# Mutating a minibinder against a DUF3108 domain-containing protein

The target was a DUF3108 domain-containing protein from Flavobacteriaceae.

Target sequence: MNKILSLLILLLLSQQTYAQTCEEISPYKEGMTLEYTNYNKKGKERSVESHAIQSVANEDGNLTIHIKSIEDKDAKEYILKCINGDFYVDMSNYTALQNKDNTNAFKVKATGDFLEFPDNMEVGTVLKDGNIDLAIGDETSAASIATMRVLNRKILAIDALTTKAGTFDGYKVSFDYVFSMGIIKFRGSGIEWYVKGIGIVKSENYNKKGKLRSSRVLTKITNN

Starting binder sequence: LDKKALAKVLFRVFLYIFDDPKEQLKELEEIEKKLEGPDEEQLEIVRLQIKYFKEYIEEEEAK

Folding the sequences together gives this model.
């Protein structure tokens, strides 16, 4: 009895040394900003995005992070989620819909998946596909105008990543994408470096021939 | 639906996703050659995309 109870207590105590919580891994706080720099295929700086944390909602250690991004005076908003150490990136971030794209007579809405980054990943881990639909219409009806699929998501490597913003332990993720507009399809691929609790710190975009189109890098973090 | 407004939004999305306007223009021109007859509505959108990409490239090269 006493030896069995002691073994059960030790097993319970050892299981308490498990994966970190979202609050432990995510640095995001209201007022924090992240700057991303966009580069063309020749590595020349093209633009800077300022991502401001608007709010961080906490429900039993699960985080919902609201972000406003500004590039060349154009604003967009998106969400990040962390649930039990699993991180979720709002795919509407890939659509580049801006606040000014909505007018009295013209509404565009993006609906679809979050891209999941599980807490536990290793080289060769396959990640779930993602899909997002762009629709246009009014309150009574909406018509799909385009879709984007992200597929064949896989962890290629776990490497240190150094940017102007710092040094990170990154998960190098490869994927393919298909952008569809009716019967017309546009294809490409990408590499993203995911960092636990932050999200994407670096990305590279490739055409269907495997040539670099552009890259995007986290270059500054400001705590306010 | 206003086809010009739709094509302008799609143009912005294309610039953001693909981020190589000269390559994208070439791809659209190849599609235009293949879209004829029964695809007339799609062809109109593609032609507007081509127009907007040409204007964008000219503006960027004038800087």
């Amino acid at each position: 009895m006493n030896k069995i109870l002691s073994l059960l207590i030790l097993l319970l105590l050892s299981q308490q040394t498990y994966a970190q919580t979202c609050e432990e891994i995510s640095p995001y706080k209201e007022g924090m900003t992240l700057e991303y720099t966009n580069y063309n295929k020749k590595g020349k700086e093209r633009s800077v995005e300022s991502h401001a944390i608007q709010s961080v909602a906490n429900e039993d250690g699960n985080l919902t992070i609201h972000i406003k991004s500004i590039e060349d005076k154009d604003a967009k908003e998106y969400i990040l989620k962390c649930i039990n150490g699993d991180f979720y990136v709002d795919m509407s971030n890939y659509t580049a819909l801006q606040n000014k794209d909505n007018t009295n007579a013209f509404k565009v809405k993006a609906t679809g998946d979050f891209l999941e980054f599980p807490d536990n990943m290793e080289v060769g881990t396959v990640l779930k596909d993602g899909n997002i639909d762009l629709a246009i219409g009014d309150e009574t009806s909406a018509a799909s105008i385009a879709t984007m699929r992200v597929l064949n998501r896989k962890i290629l490597a776990i490497d240190a990543l150094t940017t102007k913003a710092g040094t990170f332990d990154g998960y190098k993720v490869s994927f393919d994408y298909v952008f569809s507009m009716g019967i017309i399809k546009f294809r490409g691929s990408g590499i993203e470096w995911y960092v636990k609790g932050i999200g994407i710190v670096k990305s590279e975009n490739y055409n269907k021939k495997g040539k670099l189109r552009s890259s995007r890098v986290l270059t500054k973090i400001t705590n306010n | 639906l206003d086809k010009k407004a739709l094509a302008k939004v799609l143009f912005r999305v294309f610039l953001y996703i693909f981020d190589d306007p000269k390559e994208q223009l070439k791809e659209l021109e190849e599609i235009e050659k293949k879209l004829e007859g029964p695809d007339e509505e799609q062809l109109e959108i593609v032609r507007l995309q081509i127009k907007y990409f040409k204007e964008y490239i000219e503006e960027e090269e004038a800087k």

All structures and outcomes below were computed rather than measured, so real binding may differ.

## Round 1: Ile45→Val

Ile45, in the binder's third helix, only grazed target Met181. Shortening it to valine made no appreciable difference in silico, and the starting design remained the current lead. Val45 had no steady target contact, suggesting that the missing carbon had contributed little.

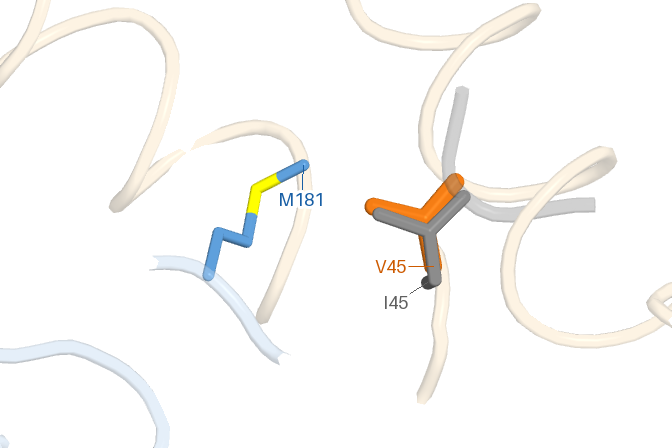
Ile45→Val beside target Met181, with the old side chain in gray, the new in orange and the target in blue. Throughout, dashed lines are the polar contacts of just the one model drawn; the description keeps to bonds found in a majority of the models.

## Round 2: Phe18→Tyr

Phe18, at the end of the first helix, lay against target Tyr177, Phe179, Phe186 and Arg213. Tyrosine performed about equally and was not kept. It hydrogen-bonded to target Arg213 but gave up the aromatic contacts, so polar gains may have offset lost packing.

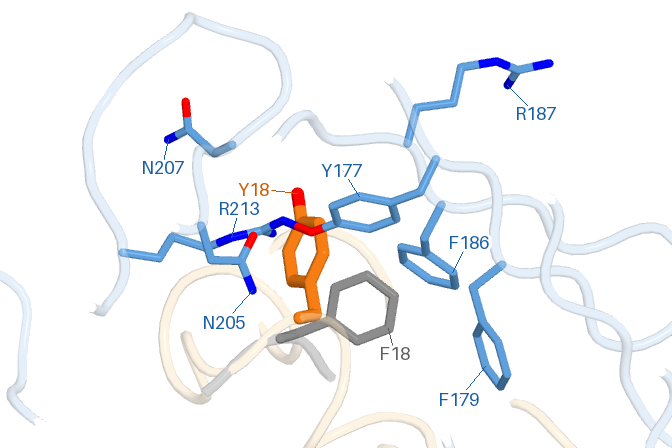
Phe18→Tyr among target Tyr177, Phe179, Phe186 and Arg213.

## Round 3: Arg12→Trp

Arg12, in the first helix, formed a salt bridge with target Asp101. The calculation was indifferent to tryptophan, leaving the lead unchanged. The indole rested on target loop residues Asn99 and Lys100, apparently an even exchange for the charge pair.

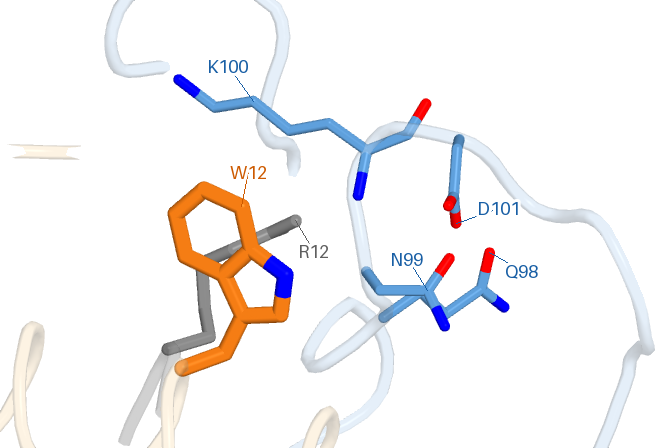
Arg12→Trp near target Asn99, Lys100 and Asp101.

## Round 4: Leu1→Asn

The binder's N-terminal Leu1 touched target Ile136. Polar asparagine came out level by the score and was set aside. It found no lasting partner, and binder Ala5 also lost contact with target Phe106, implying that little depended on these contacts.

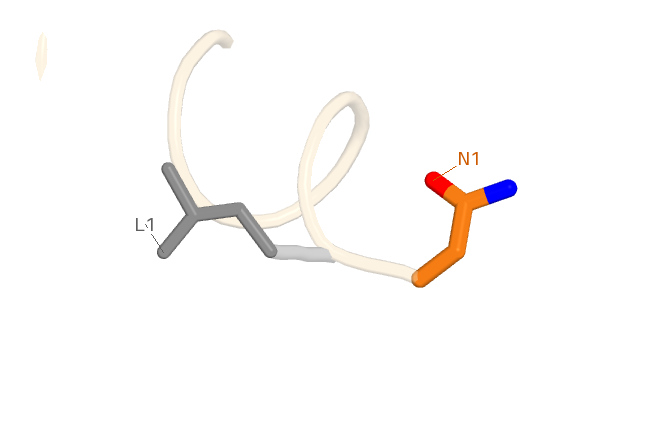
Leu1→Asn, with the old binder laid onto the new pose and no target residue close enough to draw.

## Round 5: Gln42→Val

Gln42, in the third helix, skimmed the target stretch from Met181 to Ile184. Valine was neither favored nor disfavored, so glutamine stayed. Val42 settled against target Ile184 and binder Tyr56 gained a hydrogen bond to target Arg46; the contacts did not explain why no benefit followed.

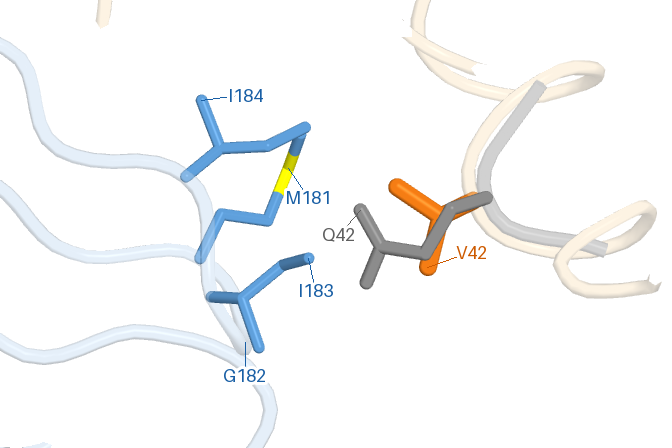
Gln42→Val alongside target Met181, Gly182, Ile183 and Ile184.

## Round 6: Ile31→Ala

Ile31, in the second helix, leaned on target Ile184 and Phe186. The alanine variant outperformed the starting design in silico and became the current lead. Ala31 touched only Ile184, while binder Leu35 now reached target Ile183. A smaller side chain may have let the helix fit more comfortably along this hydrophobic ridge.

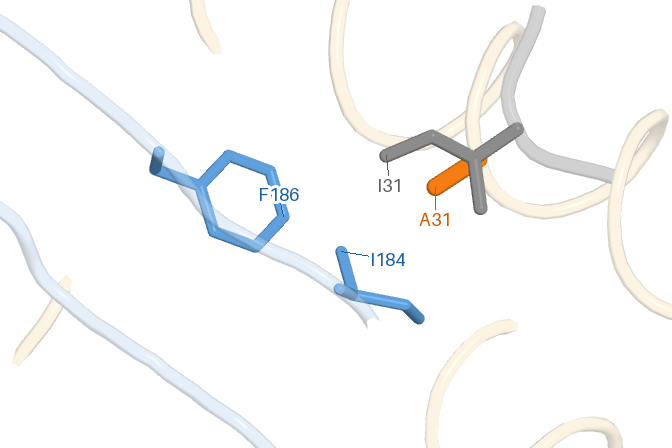
Ile31→Ala next to target Ile184 and Phe186.

## Round 7: Arg12→Lys

In the new lead, Arg12 still paired with target Asp101. Lysine, which preserves the charge, left predicted stability about the same and was not adopted. It only brushed target Ala96 and Asp101, again suggesting that the salt bridge was dispensable.

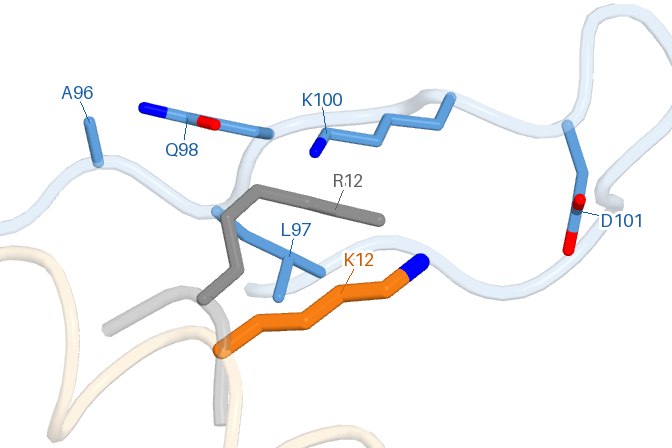
Arg12→Lys near target Ala96, Gln98 and Asp101.

## Round 8: Phe14→Tyr

Phe14, in the first helix, sat against target Phe179, Met181 and Phe186. Adding a hydroxyl was predicted to destabilize the complex, and the mutation was dropped. Tyr14 retained both aromatic partners but lost Met181, and binder Val9 parted from target Val108. The longer side chain may have crowded the site and nudged the helix.

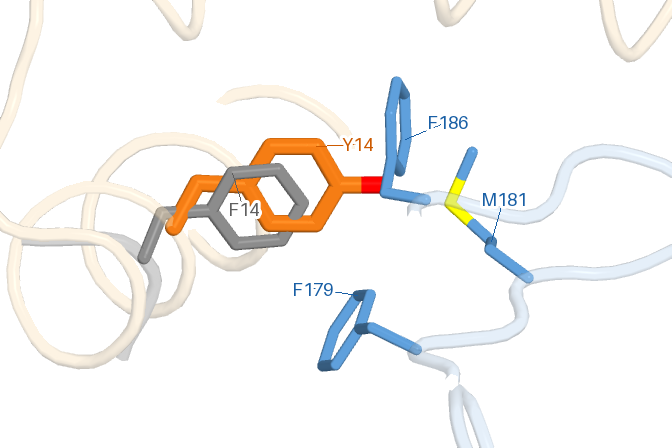
Phe14→Tyr facing target Phe179, Met181 and Phe186.

## Round 9: Leu6→Ala

Leu6, early in the first helix, contacted target Phe106 and Ile145. The calculation favored alanine, which joined Ala31 in the lead. Ala6 itself scarcely reached the target, but binder Val9 and Leu10 both gained target Ile145, and Leu10 also met target Phe179. Removing bulk probably gave these neighbors better access to the hydrophobic strands.

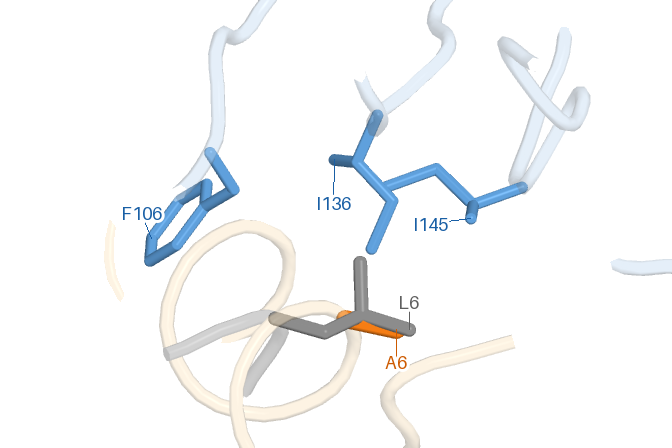
Leu6→Ala among target Phe106, Ile136 and Ile145.

## Round 10: Ala5→Val

Ala5, in the first helix, rested on target Phe106. The valine variant matched the current lead in silico and was not carried forward. It extended to target Ile136, but this peripheral gain may have been too small to matter, or offset by valine's lower helix propensity.

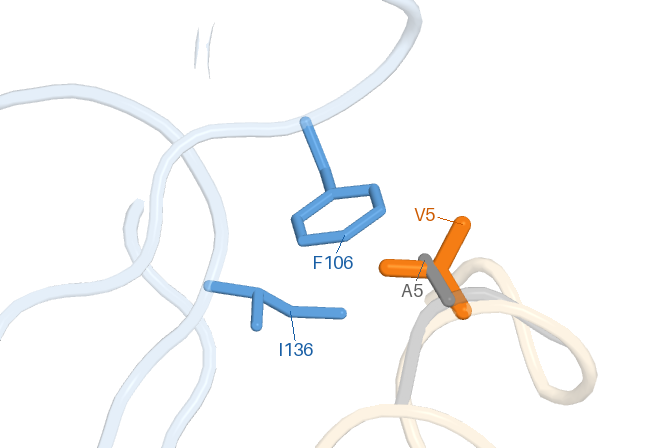
Ala5→Val beside target Phe106 and Ile136.

## Round 11: Phe18→Asp

Phe18 contacted target Tyr177, Phe179, Phe186 and Arg213, with a backbone hydrogen bond to the last. Aspartate was far inferior by the score and was discarded. It formed a salt bridge with Arg213 but lost every aromatic partner, while binder Val13 left target Leu134. One charge pair probably could not repay the cost of removing a ring and placing a carboxylate beside a hydrophobic patch.

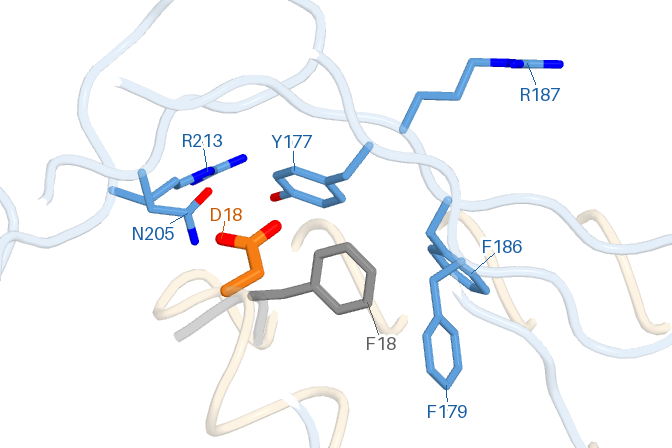
Phe18→Asp among target Tyr177, Phe179, Phe186 and Arg213.

## Round 12: Ala5→Met

Ala5 still touched only target Phe106. Methionine brought no clear change in predicted stability, and the lead stood. Like valine, it added target Ile136. Because methionine suits helices well, the simpler reading was that this extra contact was worth little.

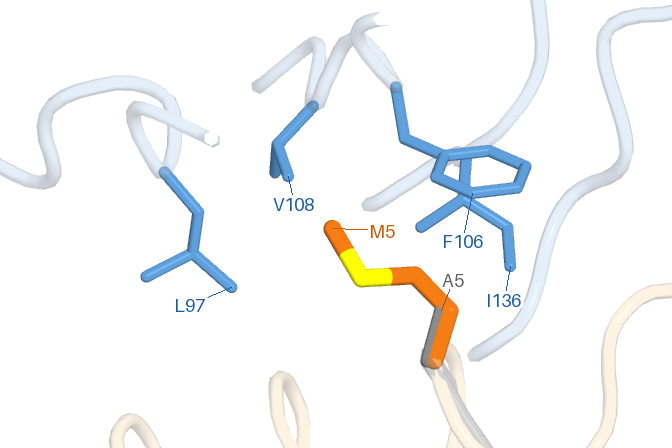
Ala5→Met near target Leu97, Phe106, Val108 and Ile136.

## Round 13: Gln24→Ile

Gln24, in the second helix, lay against target Phe186. The calculation showed no preference for isoleucine, so it was not retained. Although more hydrophobic, Ile24 made no persistent target contact, suggesting that the original packing was of minor importance.

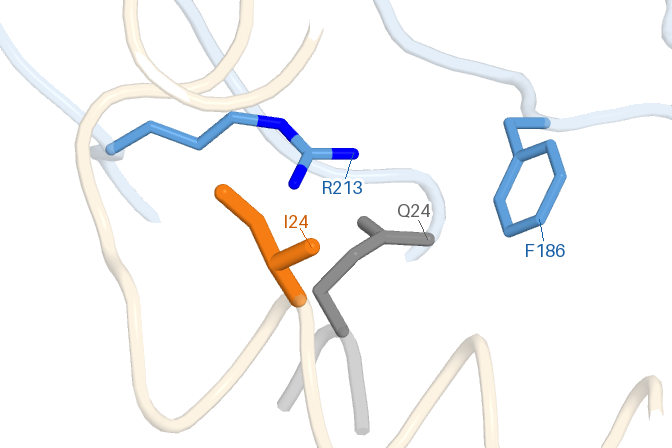
Gln24→Ile near target Phe186 and Arg213.

## Round 14: Tyr16→Phe

Tyr16, in the first helix, lay along target Tyr94, Thr95 and Ala96. Without the hydroxyl, the design performed much the same in silico, and tyrosine stayed. Phe16 still met Tyr94 and Ala96, so the ring probably did most of the work in this lead.

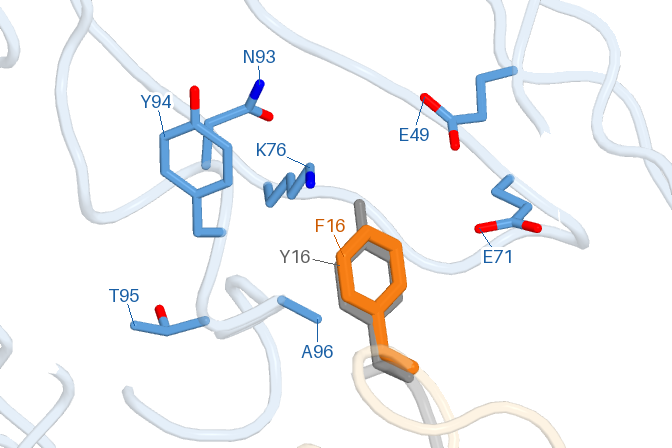
Tyr16→Phe with target Glu49, Lys76, Tyr94, Thr95 and Ala96.

## Round 15: Asp19→Gly

Asp19, in the loop after the first helix, formed a salt bridge with target Arg46 and touched target Ser214. Glycine was predicted to stabilize the complex and entered the lead. Gly19 made only glancing contacts, but binder Phe18 gained a backbone hydrogen bond to Ser214 while leaving target Phe186, and binder Ile17 reached target Met148. Glycine's backbone freedom may have let the end of the helix seat better.

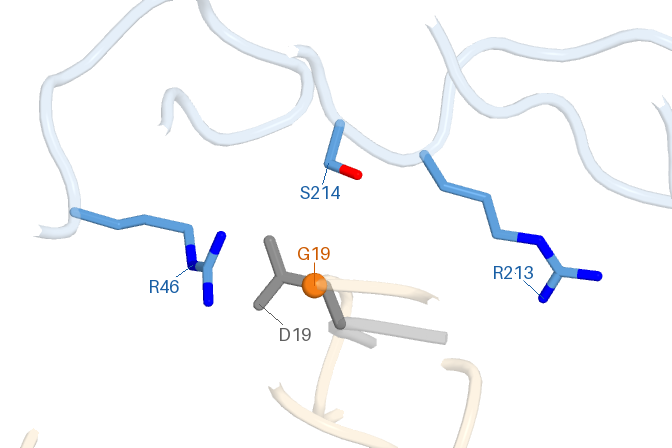
Asp19→Gly beside target Arg46, Arg213 and Ser214.

## Round 16: Ala5→Val

With Gly19 in place, binder Ala5 continued to rest on target Phe106. Valine again tied with the current lead by the score and was left out. It added target Ile136 as before, so the altered loop had apparently not made that contact more valuable.

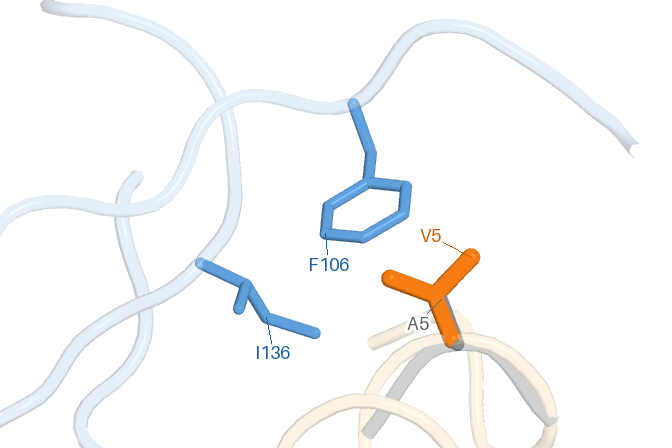
Ala5→Val with target Phe106 and Ile136.

## Round 17: Phe14→Gln

Phe14 still faced target Phe179, Met181 and Phe186. The glutamine variant was superior by the score and became the current lead. Gln14 kept only Phe179, but binder Asp20 gained a salt bridge and Gln24 a hydrogen bond to target Arg213, while binder Gln42 bonded to the backbone of target Met181. Together with the tyrosine result, this suggested a crowded site where a slimmer, flexible side chain allowed polar contacts to form nearby.

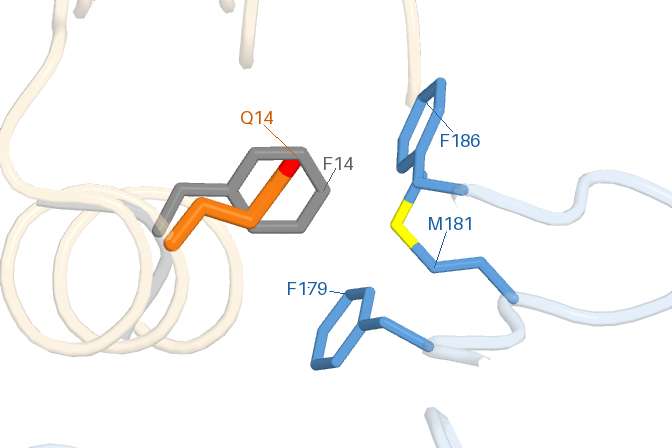
Phe14→Gln facing target Phe179, Met181 and Phe186.

## Round 18: Leu10→His

Leu10, in the first helix, touched target Ile145 and Met181. Histidine neither outperformed nor underperformed it in silico, and leucine remained. His10 preserved both contacts and hydrogen-bonded to the backbone of Ile145, a gain perhaps cancelled by the cost of partly burying a polar ring.

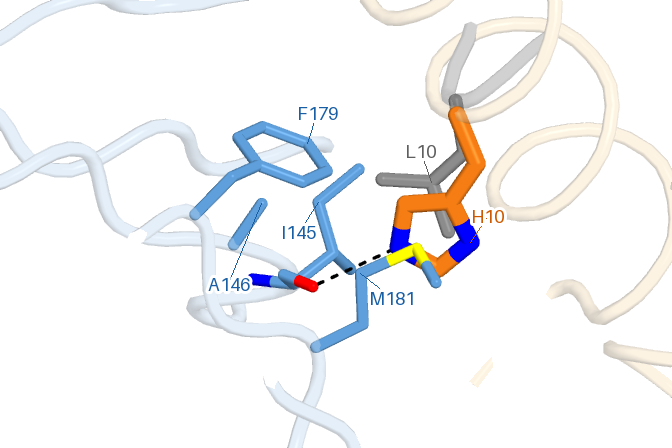
Leu10→His among target Ile145, Ala146, Phe179 and Met181.

## The final design: Leu6→Ala, Phe14→Gln, Asp19→Gly and Ile31→Ala

The best design was the lead from round 17, which carried these four mutations and far outperformed the starting binder in silico.

Final binder sequence: LDKKAAAKVLFRVQLYIFGDPKEQLKELEEAEKKLEGPDEEQLEIVRLQIKYFKEYIEEEEAK

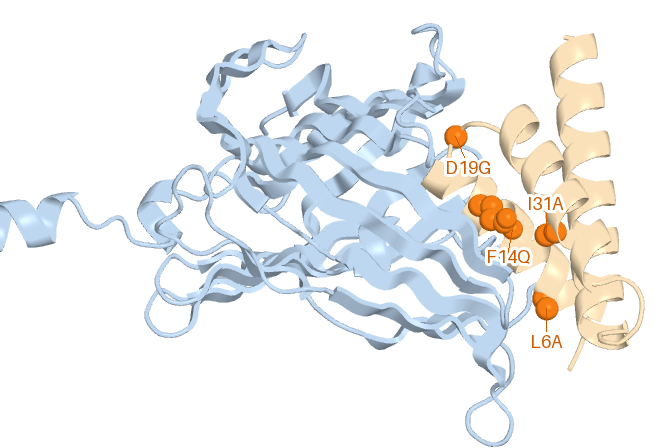
The final complex, with the target in pale blue, the binder in pale orange and the side chains that differ from the start as orange spheres.

## What this target wants from a binder

The predictions favored a hydrophobic face on the binder's first helix. Aliphatic Val9, Leu10, Val13 and Ile17 covered a target surface including Phe106, Leu134, Ile145, Met148, Phe179 and Met181, although of these binder positions only 10 was varied. Either phenylalanine or tyrosine served at binder positions 16 and 18, whereas aspartate at 18 was the clearest thing to avoid. On the second helix, Leu28, Ala31 and Leu35 lined target Ile183, Ile184 and Phe186. Acidic Asp20 and Glu23 of the binder paired with target Lys41 and Arg213.

Around this core, the calculation favored less bulk: alanine at binder positions 6 and 31, glycine at 19 and glutamine at 14, where tyrosine was disfavored. Each retained mutation gave up direct contacts while other residues gained them. Enlarging position 5, or making 24 or 42 hydrophobic, offered no predicted benefit. The preferred side chains appeared to be those that left the rest of the interface room to settle.